# Fitting a nanobody to a Donghicola regulator

The site on this putative regulator from Donghicola posed a mixed chemical problem: a helical surface rich in methionine, leucine and alanine lay beside loops carrying both positive and negative charges. A binder had to cover the nonpolar patch while accommodating its polar border.

Target sequence: MARLLLCDDDPMYSLALSALLGDWGHSVKTTETAQEALDHLASHTVDLAILDVVMPGGGGVSLLHQIKDLYPNLPTIVCTGRDFLFETPLMEIGMEKADEKIKKTIDPADLLAVINRLLKQAKKVG

Starting nanobody (VHH): QVQLVESGGGLVQTGDSLRLSCAASGRTSRIYVMGWFRQAPGKERELVAAIFTASGVTYYADFAKGRFTISRDNAKNMLYLRMSSLKPEDTAVYYCAAGRGLYGFTKAEGYDYWGQGTQVTVSS

The two are predicted to dock like this:
């Protein structure tokens, strides 16, 4: 069991993903904005974060950088909708701090494997 | 390869109840969401209700809330839609659908397997 943070402003995807992760035995906090995610991290322990790259008002890449600055050992996955396109080298550089990058269309079994690997790696590094 | 076969449609009167069934067979272990869609003549398929196969969490379109219930029998690989207080506006072909992923589950594009459909006609 791990404590997961999901930051995504799509309420349907958040419902679906939190239901799946809860069924896998994790506790999931969902947030809709970068500020809500940072507020939660300031007052709660989180073992892994999943961040939407494309949110209204921007912020997925900016949130990733803030999280890595404040919580450098927190495993972080960035995710995109199926139509997301990387358009600049700056965006690719901005996302390189993420421990994994996934599409939201990922097979849920593969997502579980990524989460489990990142959680195990975090325990080994300490 | 997943096969979906709907049954239970028919002609009913306004105010009646009806239960649709969907038998799922084949390689169902990678199905994470199942849903009922409907399509009236001249309209696009629209979601009626969805259920996530492991957790049992459900989602309903606004028009279905309070009148329709989606449920699943895991042992029999059956999906159900109980429809009550039926109206002429509910007249449509109803489809069972199954998806291998969670993203976009409120849209037809989010589903990988489809049944042939069952007609529901509600007369006044």
């Amino acid at each position: 069991m791990a404590r997961l943070l999901l930051c995504d402003d799509d309420p349907m995807y958040s419902l679906a993903l939190s239901a799946l992760l809860g069924d896998w035995g994790h506790s999931v906090k969902t947030t809709e904005t970068a500020q809500e995610a940072l507020d939660h991290l300031a007052s709660h322990t989180v073992d892994l974060a999943i961040l939407d790259v494309v949110m209204p008002g921007g912020g997925g890449v900016s949130l990733l950088h803030q999280i890595k600055d404040l919580y450098p050992n927190l495993p972080t996955i960035v995710c995109t909708g199926r139509d997301f396109l990387f358009e600049t080298p700056l965006m690719e550089i901005g996302m390189e701090k993420a421990d994994e990058k996934i599409k939201k269309t990922i097979d849920p079994a593969d997502l579980l494997a990524v989460i489990n690997r990142l959680l195990k790696q975090a325990k080994k590094v300490g | 390869q997943v096969q979906l076969v709907e049954s239970g449609g028919g002609l009913v009167q306004t105010g009646d109840s009806l239960r649709l069934s969907c038998a799922a067979s084949g390689r169902t272990s990678r199905i994470y969401v199942m849903g009922w869609f409907r399509q009236a003549p001249g309209k696009e398929r629209e979601l009626v209700a969805a259920i996530f196969t492991a957790s049992g969490v459900t989602y309903y379109a606004d028009f279905a809330k309070g009148r329709f219930t989606i449920s699943r029998d895991n042992a029999k690989n059956m999906l159900y839609l109980r429809m009550s207080s039926l109206k002429p506006e509910d007249t449509a072909v109803y489809y069972c659908a199954a998806g291998r992923g969670l993203y976009g589950f409120t849209k037809a594009e989010g589903y990988d397997y489809w049944g042939q459909g069952t007609q529901v006609t509600v007369s006044s």

Nothing was measured experimentally; all structures and binding effects were computational predictions. Residues were numbered sequentially along each chain, without an antibody numbering scheme.

Initially, the binder's CDR2 and CDR3 loops covered the target helix from M12 to D23, while CDR1 met target D107 and P108. A script chose the substitutions, and each variant was compared with the parent sequence, the best design up to that point.

## M34→L

Binder M34, in CDR1, had no steady contact with the target. Predicted binding was essentially unchanged with leucine, and methionine stayed. L34 also made no lasting contact, although binder L102 now touched target L17.

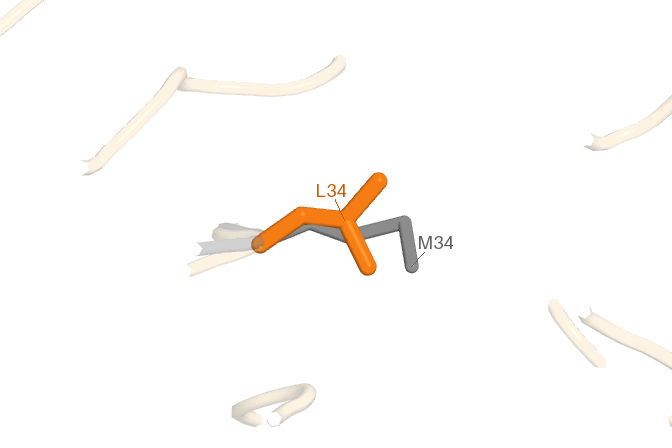
M34→L, with no target residue near enough to draw; close-ups show old side chains in gray, new ones in orange and target residues in blue. These views use one predicted model apiece and draw its polar contacts as dashes; the text counts only contacts that most of the models share.

## R30→F and G110→N

Binder R30, in CDR1, formed a salt bridge with target D107, while G110 in CDR3 had no steady partner. The variant ranked worse and was dropped. Neither new residue engaged the target, and binder T106 lost target M12. Removing the salt bridge was a plausible cause, but the substitutions were not separated.

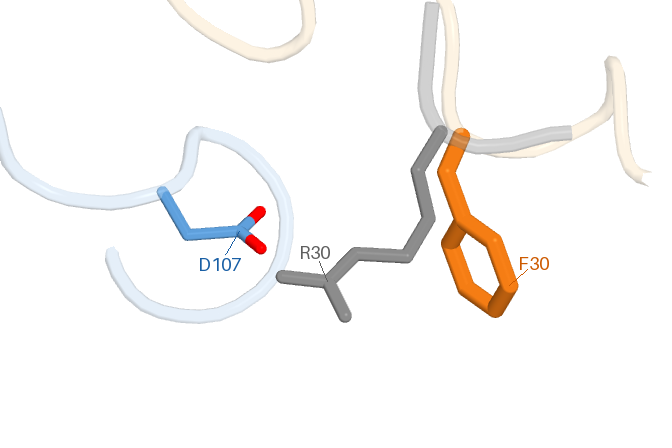
R30→F with target D107.

## G104→D and F105→W

In CDR3, G104 made no stable contact and F105 rested on target M12 and A16. Predicted binding improved, and this variant became the parent sequence. Binder D104 formed a salt bridge with target R82. W105 kept the old packing, added target L15 and hydrogen-bonded to the M12 backbone, which phenylalanine's ring cannot do. Either substitution, or both, could have supplied the gain.

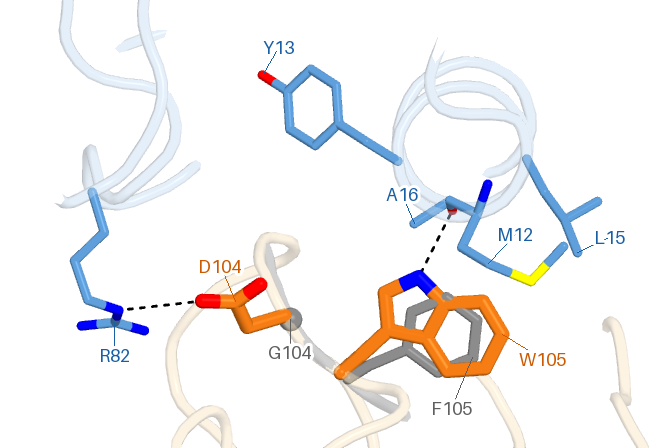
G104→D and F105→W with target M12, Y13, L15, A16 and R82.

## Y32→R and E109→R

Binder Y32, in CDR1, lay against target L20 and P108 and hydrogen-bonded to the A109 backbone; E109 in CDR3 grazed target R82. The pair ranked far worse. R32 retained only the P108 contact, and R109 placed positive charge near R82. Lost packing and repulsion may both have contributed.

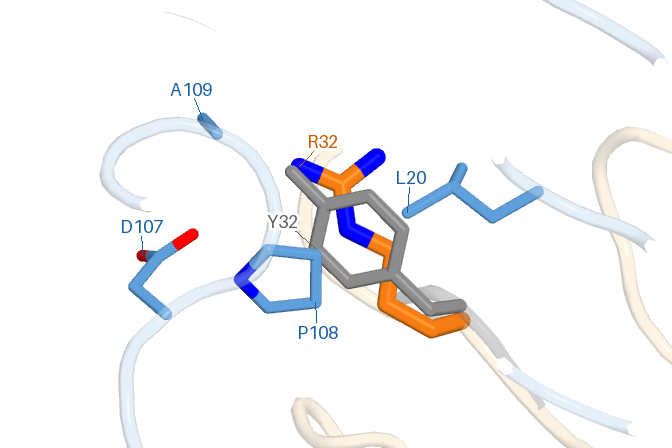
Y32→R with target L20, D107, P108 and A109.

## Y32→L

The same tyrosine, contacting target L20, P108 and A109, was next replaced alone. Predicted binding was greatly reduced. Leucine held only L20, and new CDR2 contacts with target L15 and A19 did not compensate. The position appeared to need tyrosine's broad ring, its hydroxyl, or both.

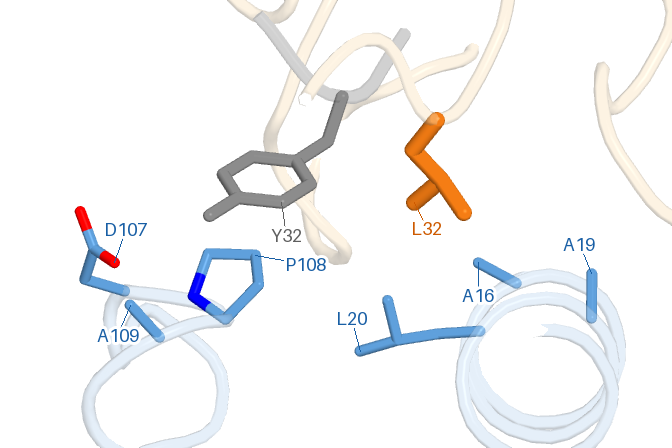
Y32→L with target A16, A19, L20, D107, P108 and A109.

## W105→E

Binder W105 covered target M12, L15 and A16 and bonded to the M12 backbone. With glutamate, the design ranked far worse. The model could not place this variant reliably, so its contacts were unknown. Putting a carboxylate on a nonpolar patch in place of an indole was probably costly.

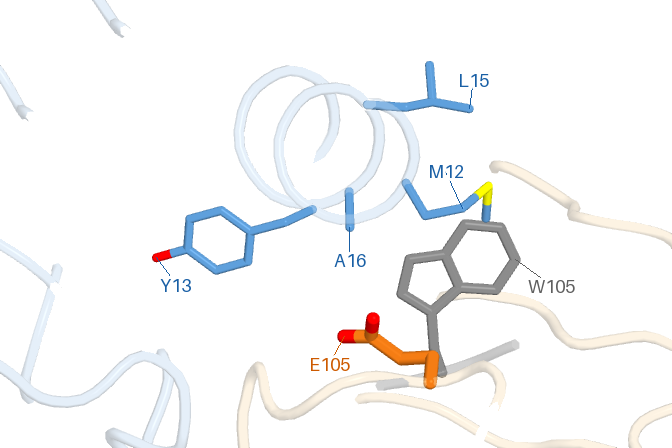
W105→E with target M12, Y13, L15 and A16.

## S55→D

S55, in CDR2, sat against target A19. Aspartate reduced predicted binding and was not kept. The A19 contact persisted, so packing did not explain the loss; an acid may have been unfavorable near target D23.

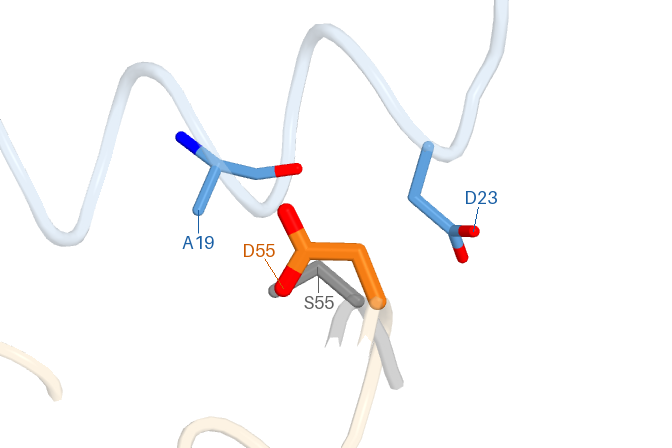
S55→D with target A19 and D23.

## F52→L

The ring of F52, in CDR2, met target L15 and A16. The leucine variant ranked better and was carried forward. L52 touched only A16, but binder R30, V57 and L102 gained packing against target D107, L15 and Y13, respectively. Binder A54 lost target D23, and binder W105 lost target L15. The smaller side chain may have let the loops settle more favorably.

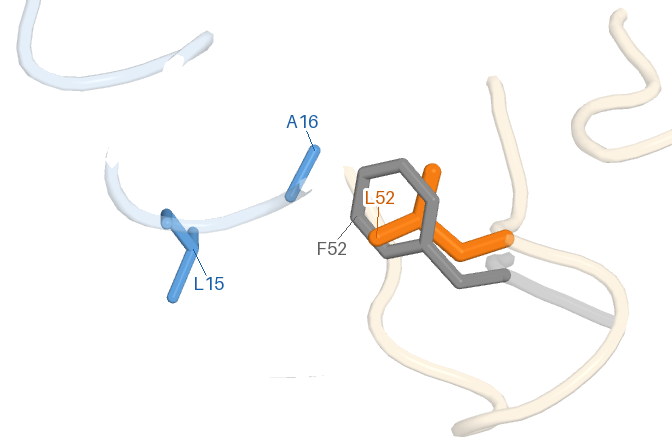
F52→L with target L15 and A16.

## E109→Q

Binder E109 now made a backbone hydrogen bond to target R82. Glutamine ranked about the same, leaving the parent sequence in place. Q109 preserved that bond and added packing against R82, suggesting that the negative charge was dispensable.

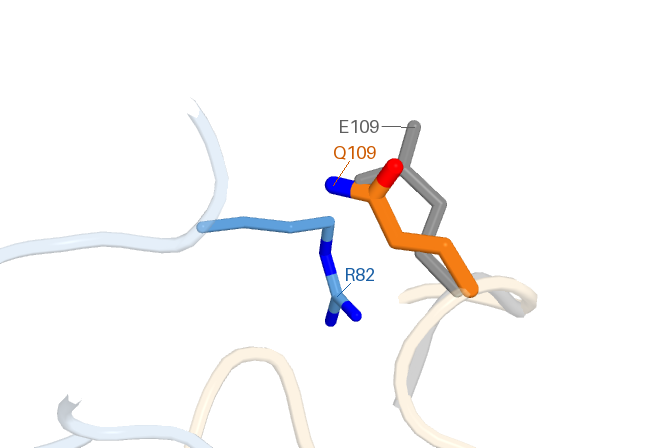
E109→Q with target R82.

## L52→F and S55→G

Binder L52 contacted target A16, while S55 only brushed target A19. Together, the substitutions reduced predicted binding. F52 still met A16, and G55 lightly touched target D23. Other contacts along the helix were gained, but target D107 lost its packing with binder R30 and its hydrogen bond with binder Y32. The returning ring may have shifted the fit at CDR1's expense.

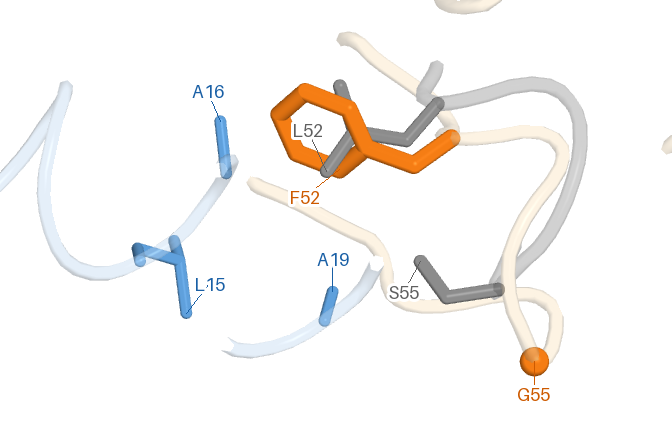
L52→F and S55→G with target L15, A16 and A19.

## S55→G

Binder S55, with its marginal contact to target A19, was then changed alone. Predicted binding was about unchanged, and serine remained. G55 made a backbone hydrogen bond to target D23, and binder A54 gained target A19, L20 and D23, without net benefit. This pointed to phenylalanine as the main liability in the preceding pair.

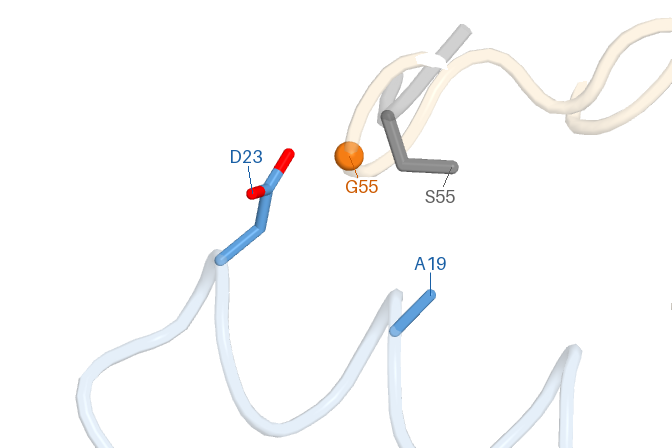
S55→G with target A19 and D23.

## G110→I

Binder G110 lay just within reach of target R82. Isoleucine ranked far worse. It scarcely engaged R82 itself, while binder E109 lost its hydrogen bond to that residue and binder T106 lost target M12. A branched side chain probably disturbed a CDR3 shape that glycine allowed. The earlier variant containing G110→N had lost the same M12 contact.

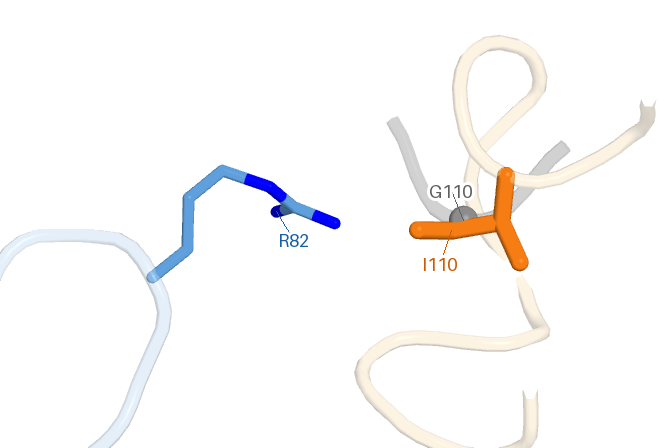
G110→I with target R82.

## V57→I

V57, in CDR2, leaned on target L15. Isoleucine improved predicted binding and entered the parent sequence. Its partner was still L15, so no new contact accounted for the gain; the extra carbon may have filled the space against that leucine more closely.

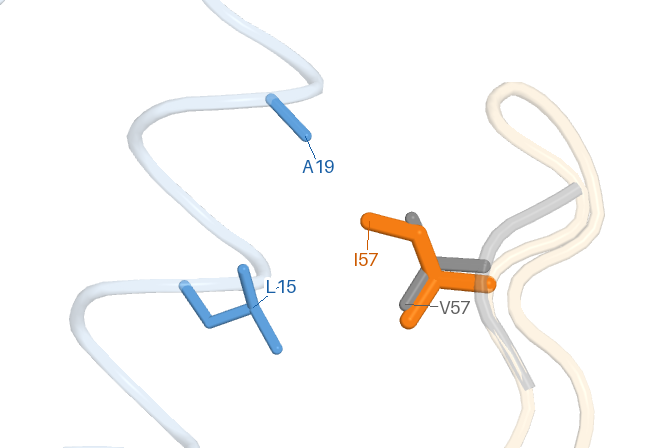
V57→I with target L15 and A19.

## Y103→W

In CDR3, Y103 nestled among target Y13, G81, R82, K104 and T105. The tryptophan variant ranked worse, although it kept those partners, added target D10 and relieved the close approach of binder D104 to that acid. The contacts did not explain this; the larger ring may have fitted less comfortably.

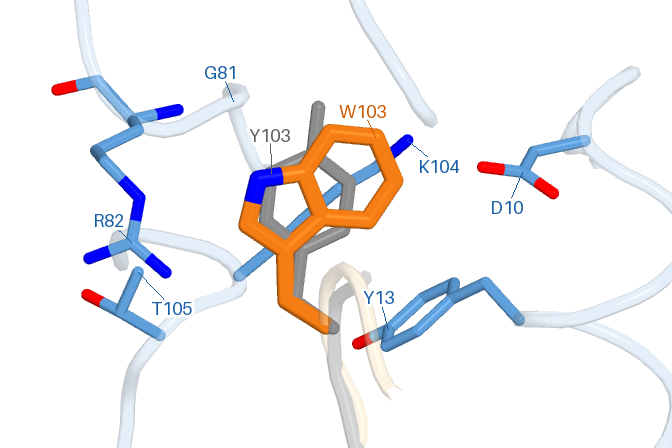
Y103→W with target D10, Y13, G81, R82, K104 and T105.

## I57→V and R100→I

Binder I57 contacted target L15, and R100 in CDR3 skimmed target D107 and P108. Predicted binding was sharply reduced. Both new residues kept those partners, but binder Y32 stopped packing against D107. Valine undid the earlier gain, and the size of the drop suggested an added cost from R100→I.

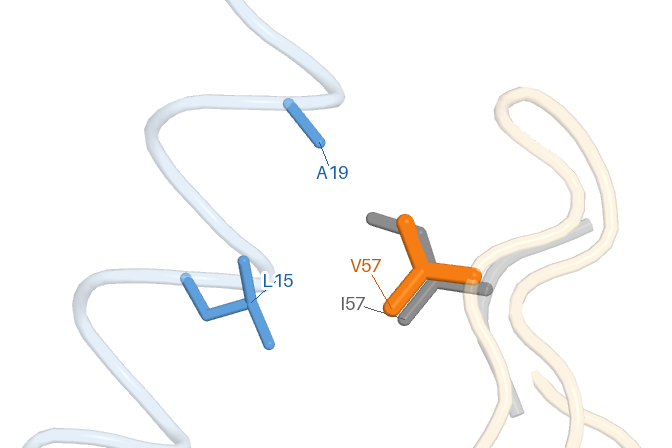
I57→V with target L15 and A19.

## G101→Y

G101, in CDR3, made only glancing contact with target I106 and P108. Tyrosine left the ranking about level and was not adopted. It hydrogen-bonded to target R82 and lay against target T105, which binder Y103 relinquished. The gains and loss may have cancelled.

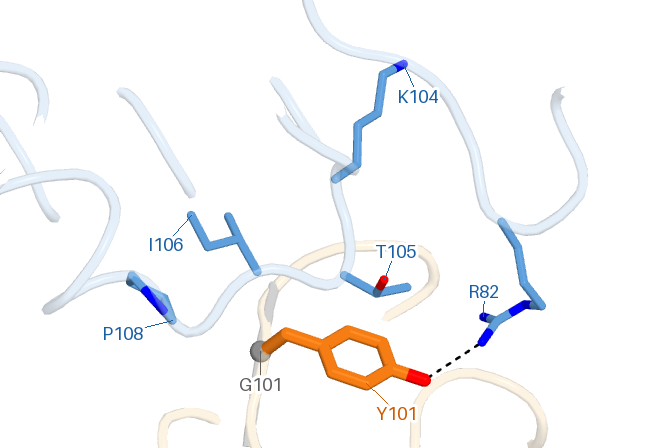
G101→Y with target R82, K104, T105, I106 and P108.

## R100→W

Binder R100, at the fringe of target D107 and P108, was replaced alone. The variant ranked worse. W100 pressed against D107, and binder Y32 lost its packing there, as it had with R100→I. Arginine may have helped to position Y32 or offered favorable charge near the aspartate.

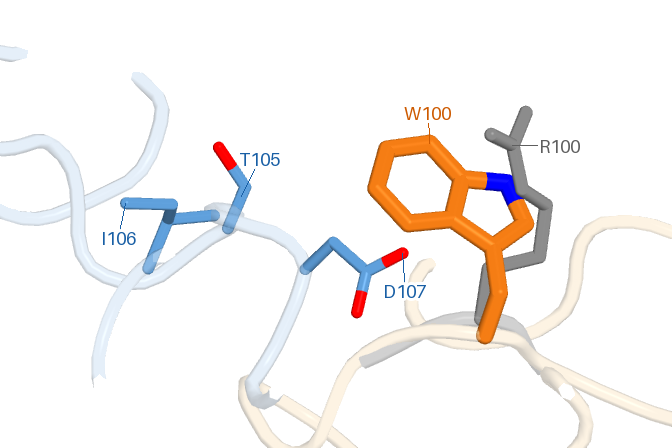
R100→W with target T105, I106 and D107.

## F52→L, V57→I, G104→D and F105→W together

The best design carried these substitutions. It ranked far better than the starting nanobody, and its interface was predicted with confidence.

Final sequence: QVQLVESGGGLVQTGDSLRLSCAASGRTSRIYVMGWFRQAPGKERELVAAILTASGITYYADFAKGRFTISRDNAKNMLYLRMSSLKPEDTAVYYCAAGRGLYDWTKAEGYDYWGQGTQVTVSS

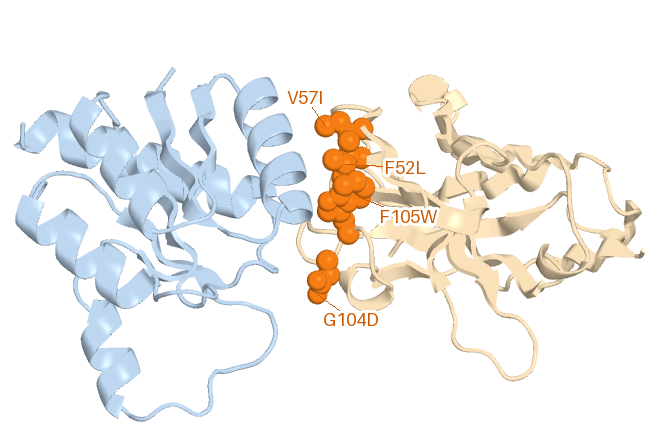
The final complex, with the target pale blue, the binder pale orange and side chains that differ from the start as orange spheres.

On the target's nonpolar helix, the predictions favored closely sized hydrophobic side chains: binder L52 on target A16, binder I57 on target L15, and binder W105 on target M12 and A16, with a backbone hydrogen bond. Binder Y59 and T106 also covered M12, and binder L102 spanned target Y13, A16, L17, L20 and P108, although these positions were never varied.

At the border, the predictions favored tyrosine at binder positions 32 and 103, the first against target L20, W24, D107 and P108, the second between target Y13 and the loops. The best design also paired charges, binder R30 with target D107 and D110 and binder D104 with target R82, though neither contribution was isolated. Binder R100 and G110 were worth preserving despite little direct contact.

The binder changes to avoid, by these predictions, were acids at 55 or 105, leucine at 32, phenylalanine at 52, tryptophan at 100 or 103, and bulk at 110. Additional contacts alone did not reliably improve predicted binding; how each side chain fitted with its neighbors appeared to matter more.